Editing a nanobody against a DUF3168 protein

The target was a DUF3168 domain-containing protein from Actinomycetes, possibly a single domain of it: MTDARESADHVSVHLTDCGHQDAGAVFGVLEAVFPEAGPPRSETSPGAPGAGPMIWCMTVDTRTRLGEGAAQPGRASLSGTVTADLFGAADPVRQVKEELERAFAAELRGHVSGEHEMELRLRLATRTGS

The site was a surface of beta strands and adjoining loops, mixing charged and nonpolar side chains. The binder began as this nanobody: QVQLVESGGGLVQSGDSLRLSCTASGRISNFFFIGWYRQAPGKRRELVADITRLGLIDYADSVKGRFTISRDNTKDTVYLQMNSLKPEDTAVYYCNALDRSSDELYWGKGTQVTVSS

Predicted complex (target, then binder):
């Protein structure tokens, strides 16, 4: 089943506790490095008009990564903090975590590792420069 | 495609306990996460607790130490044990889950919890 092996390099990224602009900034960093990322998706709470989305989701495919020159998105700004959950196999999750750490200040809030899977929860904020 | 059905809500007194259940029409071991949000009148829906496929658990600060999430994969059911209930816990409690195969987020219809002083 060749298709099942391809999904082993995917990382599901879920963002919460943030607004649309901050979710876009985080996903923008990931899209710049992993060009095969799927389109972002979001969900609003039922029955709460004007409440904006509660969860932003993207699937990252780590098999294709842009080279060093193209993979220089630089630091990115957030207006607040973002909670990011990463789900996938250990090596792809580590790759996504490393790119987020390069672009943002990242605090590990939780993790669980299995033999074939890893789950990480990060809190992201703007890196302070000087 | 996935249905989530909550049960166990009701009217209780401050200090009482309740246990909510959420049963899925599909296998909960196939979800990225399953958990609980709540919404009080005039407020935004907020996370109460969730549990991921591998067992990573999160709680809202306001419920830590009082609420416990657990699951039974053989019954496709997640539970929220709510102890030491307070009037500020009054809300509609919604089960939600993100299915790994469809990448779709599902919500239940909610169950009312009312805590009188």

Nothing was measured in a lab, so all structures and outcomes are computed predictions. Numbering is sequential along each chain and follows no antibody scheme.

The first candidate changed binder F to L at position 32 (CDR1) and L to A at position 54 (CDR2). F32 had rested against target S12, H14 and F87, while L54 had contacted target V112, E117 and E119, its backbone hydrogen bonding to E119. The pair greatly weakened predicted affinity. No reliable pose emerged. Smaller side chains may have left both patches poorly covered, though neither edit could be singled out.

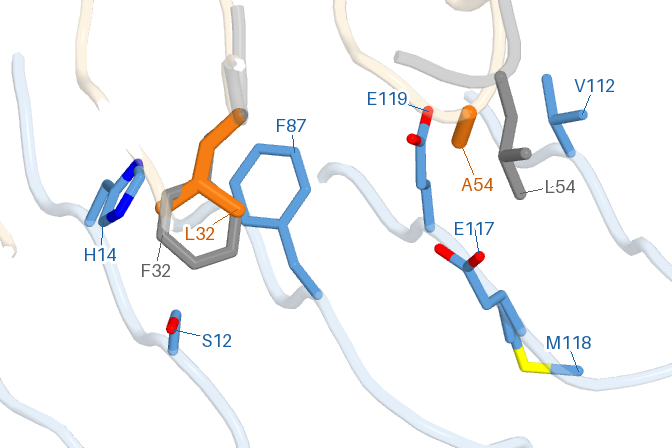
Binder F to L at position 32 and L to A at position 54, overlaid on the earlier pose, with old side chains gray, new ones orange and target residues, including F87 and V112, blue. Throughout, dashed lines are the polar contacts of just the one model drawn; the description keeps to bonds found in a majority of the models.

Next came L to V at position 56, a CDR2 residue lying along target G110, H111 and V112. The modelled grip loosened sharply, and the binder could not be placed with confidence. Valine is shorter and branches nearer the backbone, so it probably could not cover that strand as leucine had.

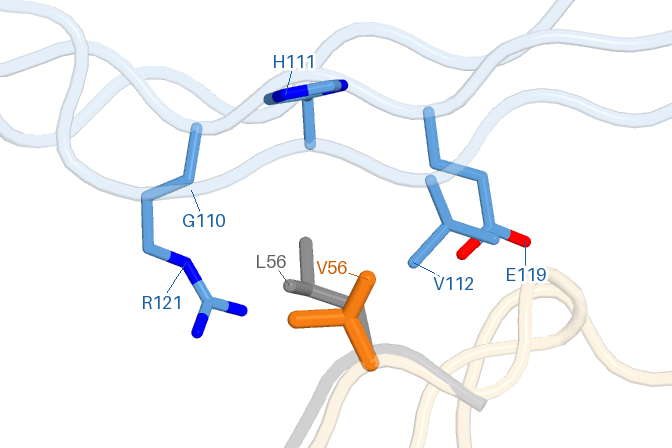
Binder L to V at position 56, overlaid on the earlier pose near target G110, H111 and V112.

The third candidate combined D to Q at position 50 (CDR2) with L to R at position 105 (CDR3). D50 had formed a salt bridge with target R121, and L105 had leaned on target E43 and I55. The running best, still the starting design, was predicted to bind better. Q50 only grazed target D85 and R121, while R105 kept the leucine's partners and hydrogen bonded to target H14. Losing the charge pair, or putting a charge beside nonpolar I55, may have outweighed that bond.

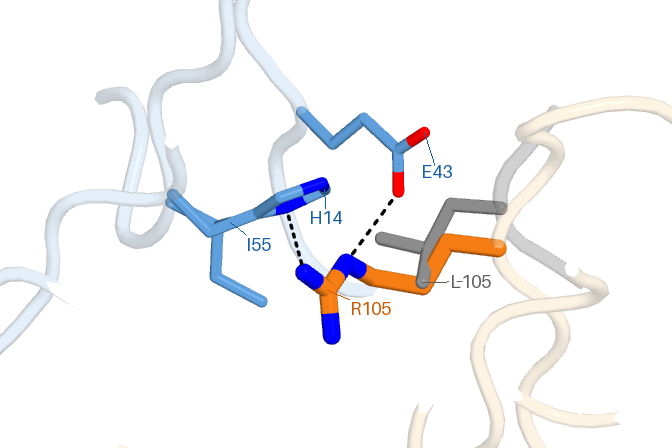
Binder L to R at position 105, with target H14, E43 and I55.

Then came F to H at position 32 and L to N at position 54, replacing the ring on target S12, H14 and F87 and the leucine on target V112, E117 and E119. Computed affinity fell steeply. There was no trustworthy pose to inspect, but polar side chains are costly to bury and plausibly suited one or both patches poorly.

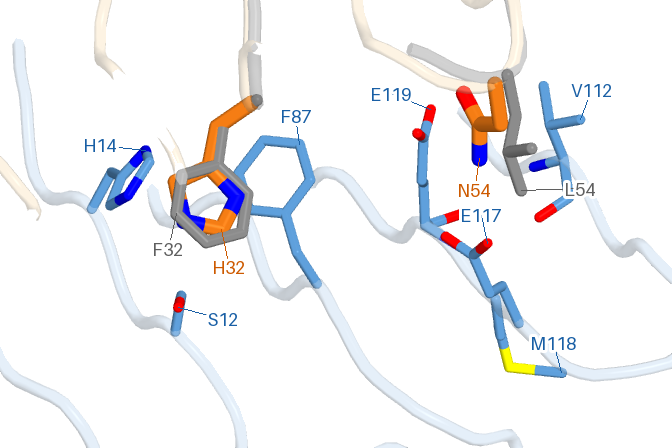
Binder F to H at position 32 and L to N at position 54, overlaid on the earlier pose near target F87 and V112.

The fifth candidate carried I to L at position 57 (CDR2) and S to T at position 102 (CDR3). I57 had brushed target R121, and S102 had lacked a steady partner. The predicted grip tightened, and both edits were kept. L57 still only brushed R121 and T102 grazed target R41, but binder L56 now also lay against R121. A small settling of CDR2 might account for the gain, which the edited residues' own contacts did not explain.

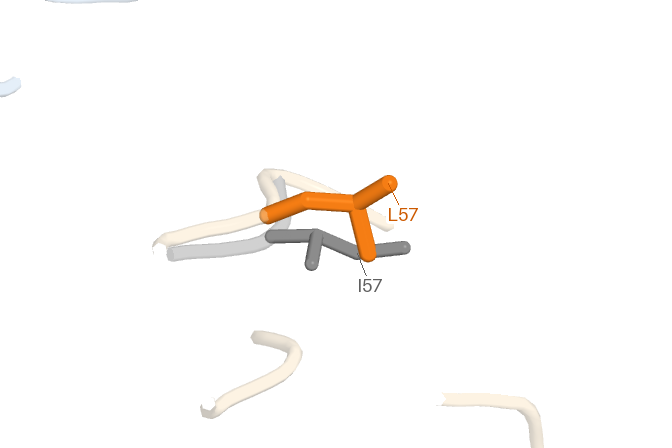
Binder I to L at position 57, with no target residue near enough to draw.

On that background came E to R at position 104 in CDR3, where the glutamate had lightly touched target R41. This variant was predicted to outperform the running best, and replaced it. R104 formed a salt bridge with target E43 despite lying near positive R41, and binder L56 gained contact with target E119, although binder D58 lost its bridge to target R121. Swapping an acid for a base near E43 was the likely benefit.

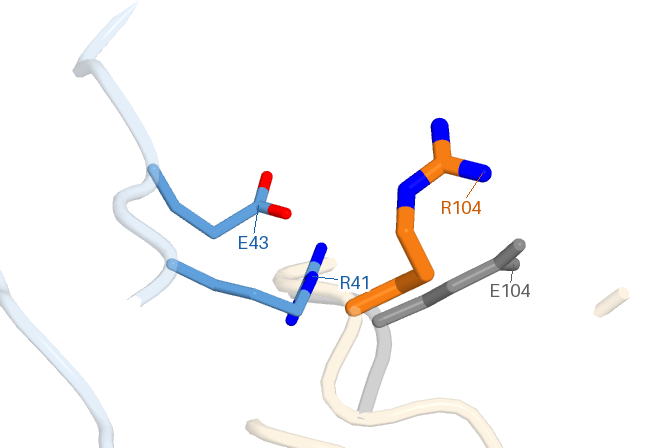
Binder E to R at position 104, with target R41 and E43.

The seventh candidate changed T to N at position 52, a CDR2 residue that had sat against target F87 and hydrogen bonded to target E119. Expected affinity became much weaker. N52 still bonded to E119 but left F87, the pose shifted, and a backbone hydrogen bond that binder L57 had by then made to target R121 disappeared. Asparagine lacks threonine's methyl group, which may have seated the loop against the ring.

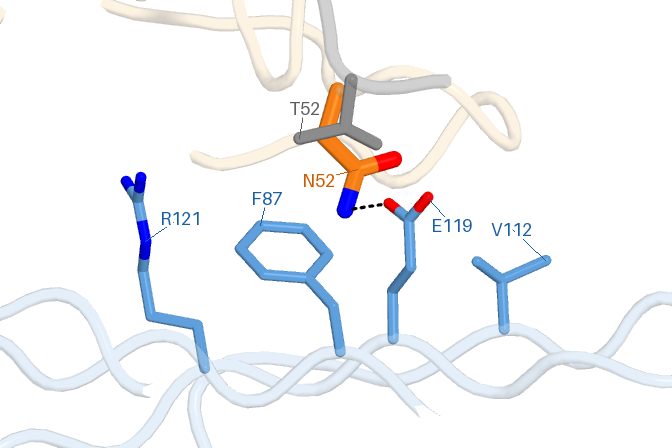
Binder T to N at position 52, with target F87, E119 and R121.

The same threonine, between target F87 and E119, was next edited as T to H at position 52. The modelled grip loosened greatly. H52 contacted target D85, F87 and E119 and hydrogen bonded to target R121, but the binder moved, taking its F32 off target S12 and its F33 off target I55. Both results suggested that this spot needed threonine's compact shape.

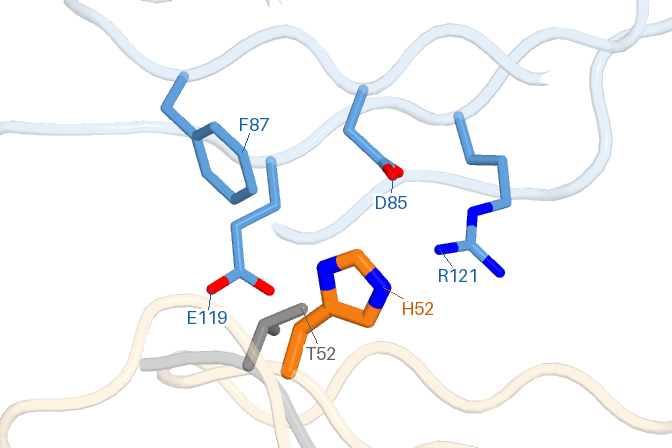
Binder T to H at position 52, with target D85, F87, E119 and R121.

The ninth candidate paired R to K at position 53 with L to Y at position 56, both in CDR2. R53 had formed a salt bridge with target E117, and L56 had covered target G110, H111, V112 and E119. The running best remained by far the better predicted binder. K53 scarcely reached E117, while Y56 lay on target R109, G110 and V112 and bonded to the R109 backbone in a shifted pose. The lost bridge, the bulkier ring or both could have been responsible.

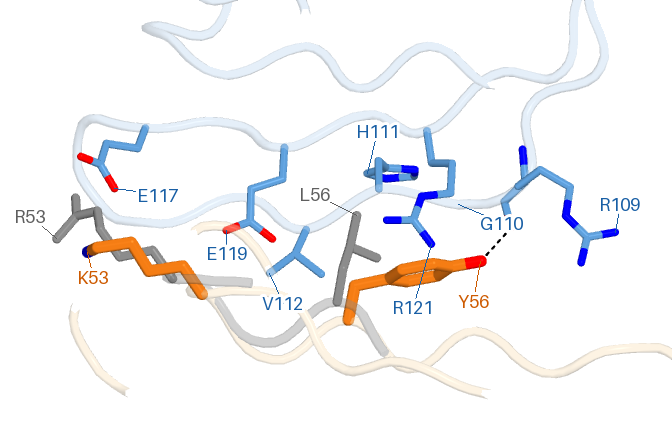
Binder R to K at position 53 and L to Y at position 56, with target R109, V112 and E117.

G to R at position 55 (CDR2) came with R to A at position 104. G55 had just brushed target E119, whereas R104 had paired with target E43. Predicted affinity dropped heavily. R55 still only brushed E119, A104 had no steady partner, and the pose moved, pulling binder F33 and Y37 off target I55 and M54. Removing the salt bridge may have hurt, as may losing glycine's backbone freedom.

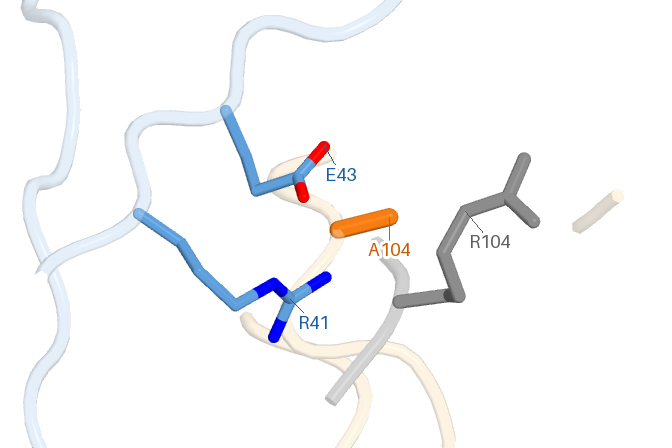
Binder R to A at position 104, with target R41 and E43.

The eleventh candidate made T to F at position 102, which had no lasting contact, and R to N at position 104, the partner of target E43. The computed grip slackened severely. F102 found no steady contact either, and N104 only grazed E43. This again pointed toward a positive charge at position 104, without isolating it.

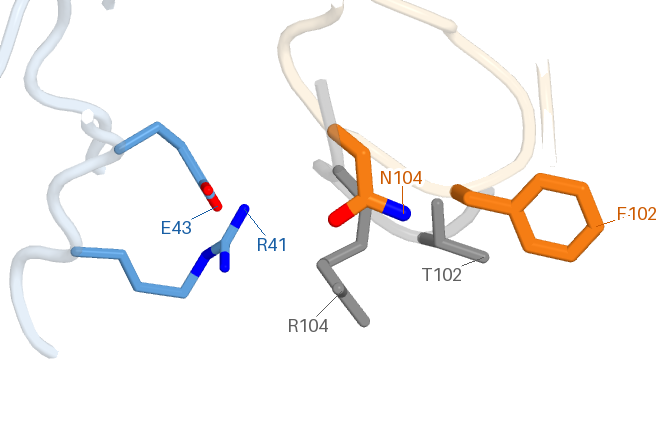
Binder T to F at position 102 and R to N at position 104, with target R41 and E43.

Next were F to Y at position 32 and D to F at position 103 (CDR3). F32 had covered target S12, H14 and F87, and the D103 backbone had hydrogen bonded to target R41. The running best was expected to bind far better. Without a dependable pose the cause stayed unclear, though the added hydroxyl or the large ring at position 103 may have fitted badly.

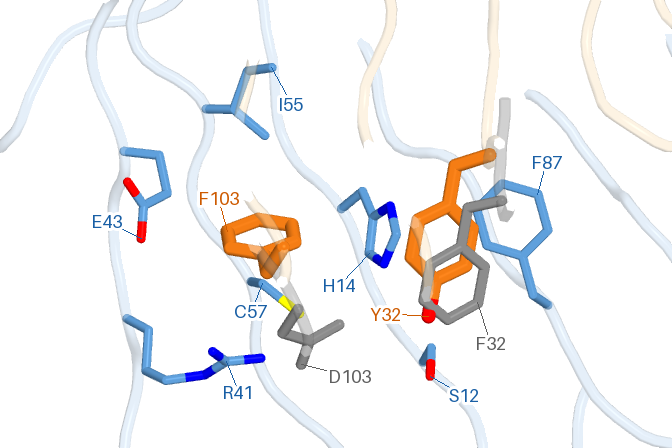
Binder F to Y at position 32 and D to F at position 103, with target H14, R41 and F87.

The thirteenth candidate changed D to L at position 99 and D to E at position 103, both in CDR3. D99 had made no steady contact, and D103 had offered only its backbone bond to target R41. Predicted affinity improved, and both edits were carried forward. E103 kept that bond, hydrogen bonded to target H14 and rested on target C57, while binder framework residues Q39 and R45 settled against target G47. Glutamate's extra reach was a plausible cause, though L99, still off the target, could have helped indirectly.

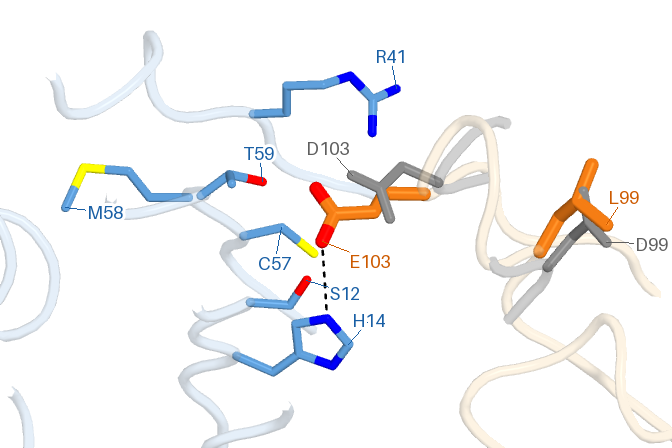
Binder D to L at position 99 and D to E at position 103, with target H14, R41 and C57.

L to D at position 98 followed, at a CDR3 residue that had skimmed target H14, I55 and C57. The modelled grip became far looser. D98 hydrogen bonded to H14, but binder Q39 and R45 lost contacts with target G47. Burying a charge in these partly nonpolar surroundings probably cost more than the bond returned.

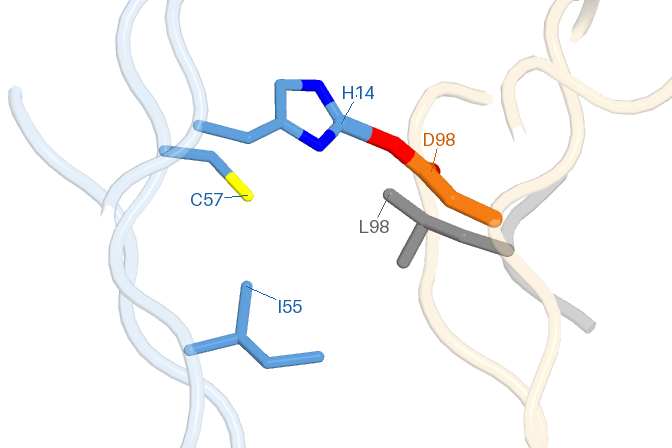
Binder L to D at position 98, with target H14, I55 and C57.

The fifteenth candidate joined F to W at position 33 (CDR1) with L to V at position 54. F33 had leaned on target I55, and L54 had spanned target V112 and E117 through E119. The running best was the much stronger predicted binder. No convincing pose was found. Tryptophan may have been too large, or valine too short.

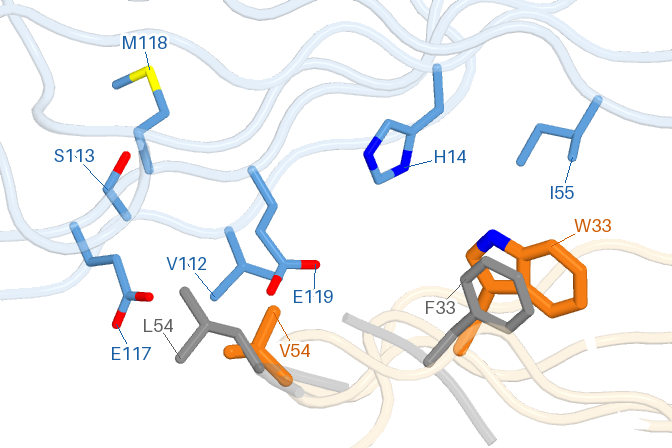
Binder F to W at position 33 and L to V at position 54, overlaid on the earlier pose near target I55 and V112.

Then came D to Q at position 58 in CDR2, where the aspartate by now only grazed target R121. Predicted affinity stayed about the same, and the edit was not kept. Q58 lay against R121. With the salt bridge already gone, the charge apparently mattered little.

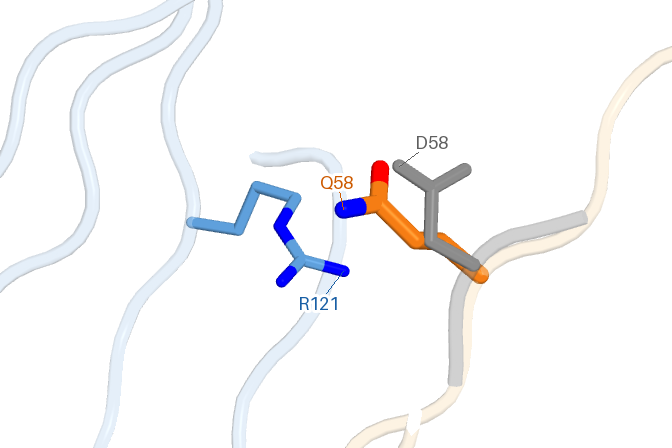
Binder D to Q at position 58, with target R121.

The seventeenth candidate made E to L at position 103 and R to E at position 104. E103 had engaged target H14, R41 and C57, while R104 sat near R41, no longer bridging to target E43. The expected grip loosened drastically. L103 merely rested on R41, E104 grazed E43, and framework contacts with target G47 were lost. The missing hydrogen bonds, repulsion from E43 or both probably contributed.

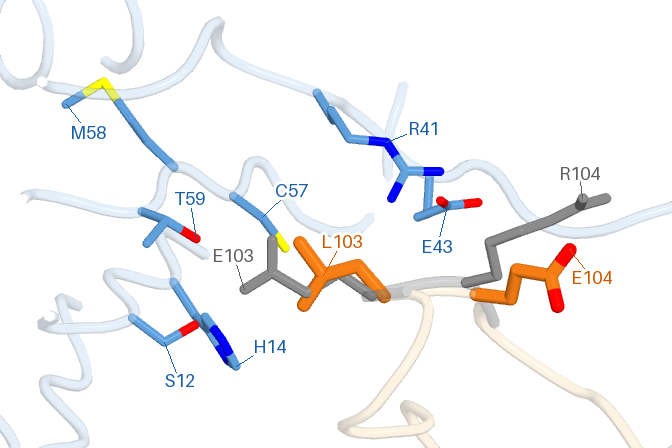
Binder E to L at position 103 and R to E at position 104, with target H14, R41 and E43.

The overall best was the thirteenth candidate, confidently modelled and predicted to bind far better than the start. It carried I to L at position 57, D to L at position 99, S to T at position 102, D to E at position 103 and E to R at position 104: QVQLVESGGGLVQSGDSLRLSCTASGRISNFFFIGWYRQAPGKRRELVADITRLGLLDYADSVKGRFTISRDNTKDTVYLQMNSLKPEDTAVYYCNALLRSTERLYWGKGTQVTVSS

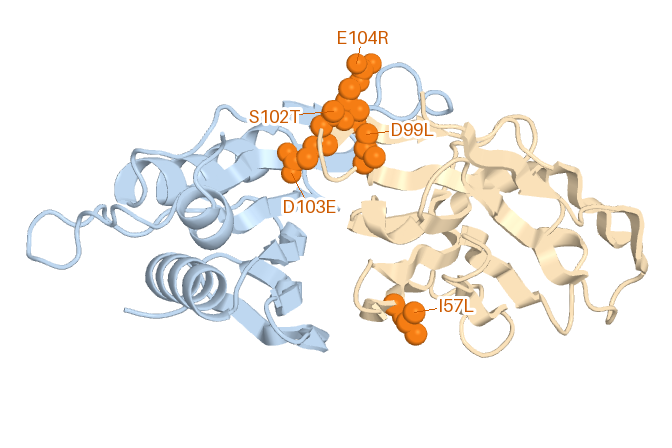
The final complex, with the target pale blue, the binder pale orange and side chains that differ from the start as orange spheres.

Overall, the predictions favored keeping the central contacts of CDR1 and CDR2: phenylalanines at binder positions 32 and 33 against target F87 and I55, a compact threonine at 52 between target F87 and E119, arginine at 53 for target E117, and leucines at 54 and 56 around target V112. In CDR3 they favored nonpolar leucines at 98 and 105, a glutamate at 103 long enough to reach target H14, and arginine at 104 near target E43. Binder framework residues Y37, Q39, R45 and W107, never edited, covered target M54 and the loop from S45 to G47.

The evidence was firmest at binder positions 52, 56, 98 and 104, where single edits changed the outcome. There the predictions argued against enlarging T52, shortening L56, or having an acid at 98 or 104. Extra hydrogen bonds and salt bridges did not rescue predicted binding when they came with a shifted pose.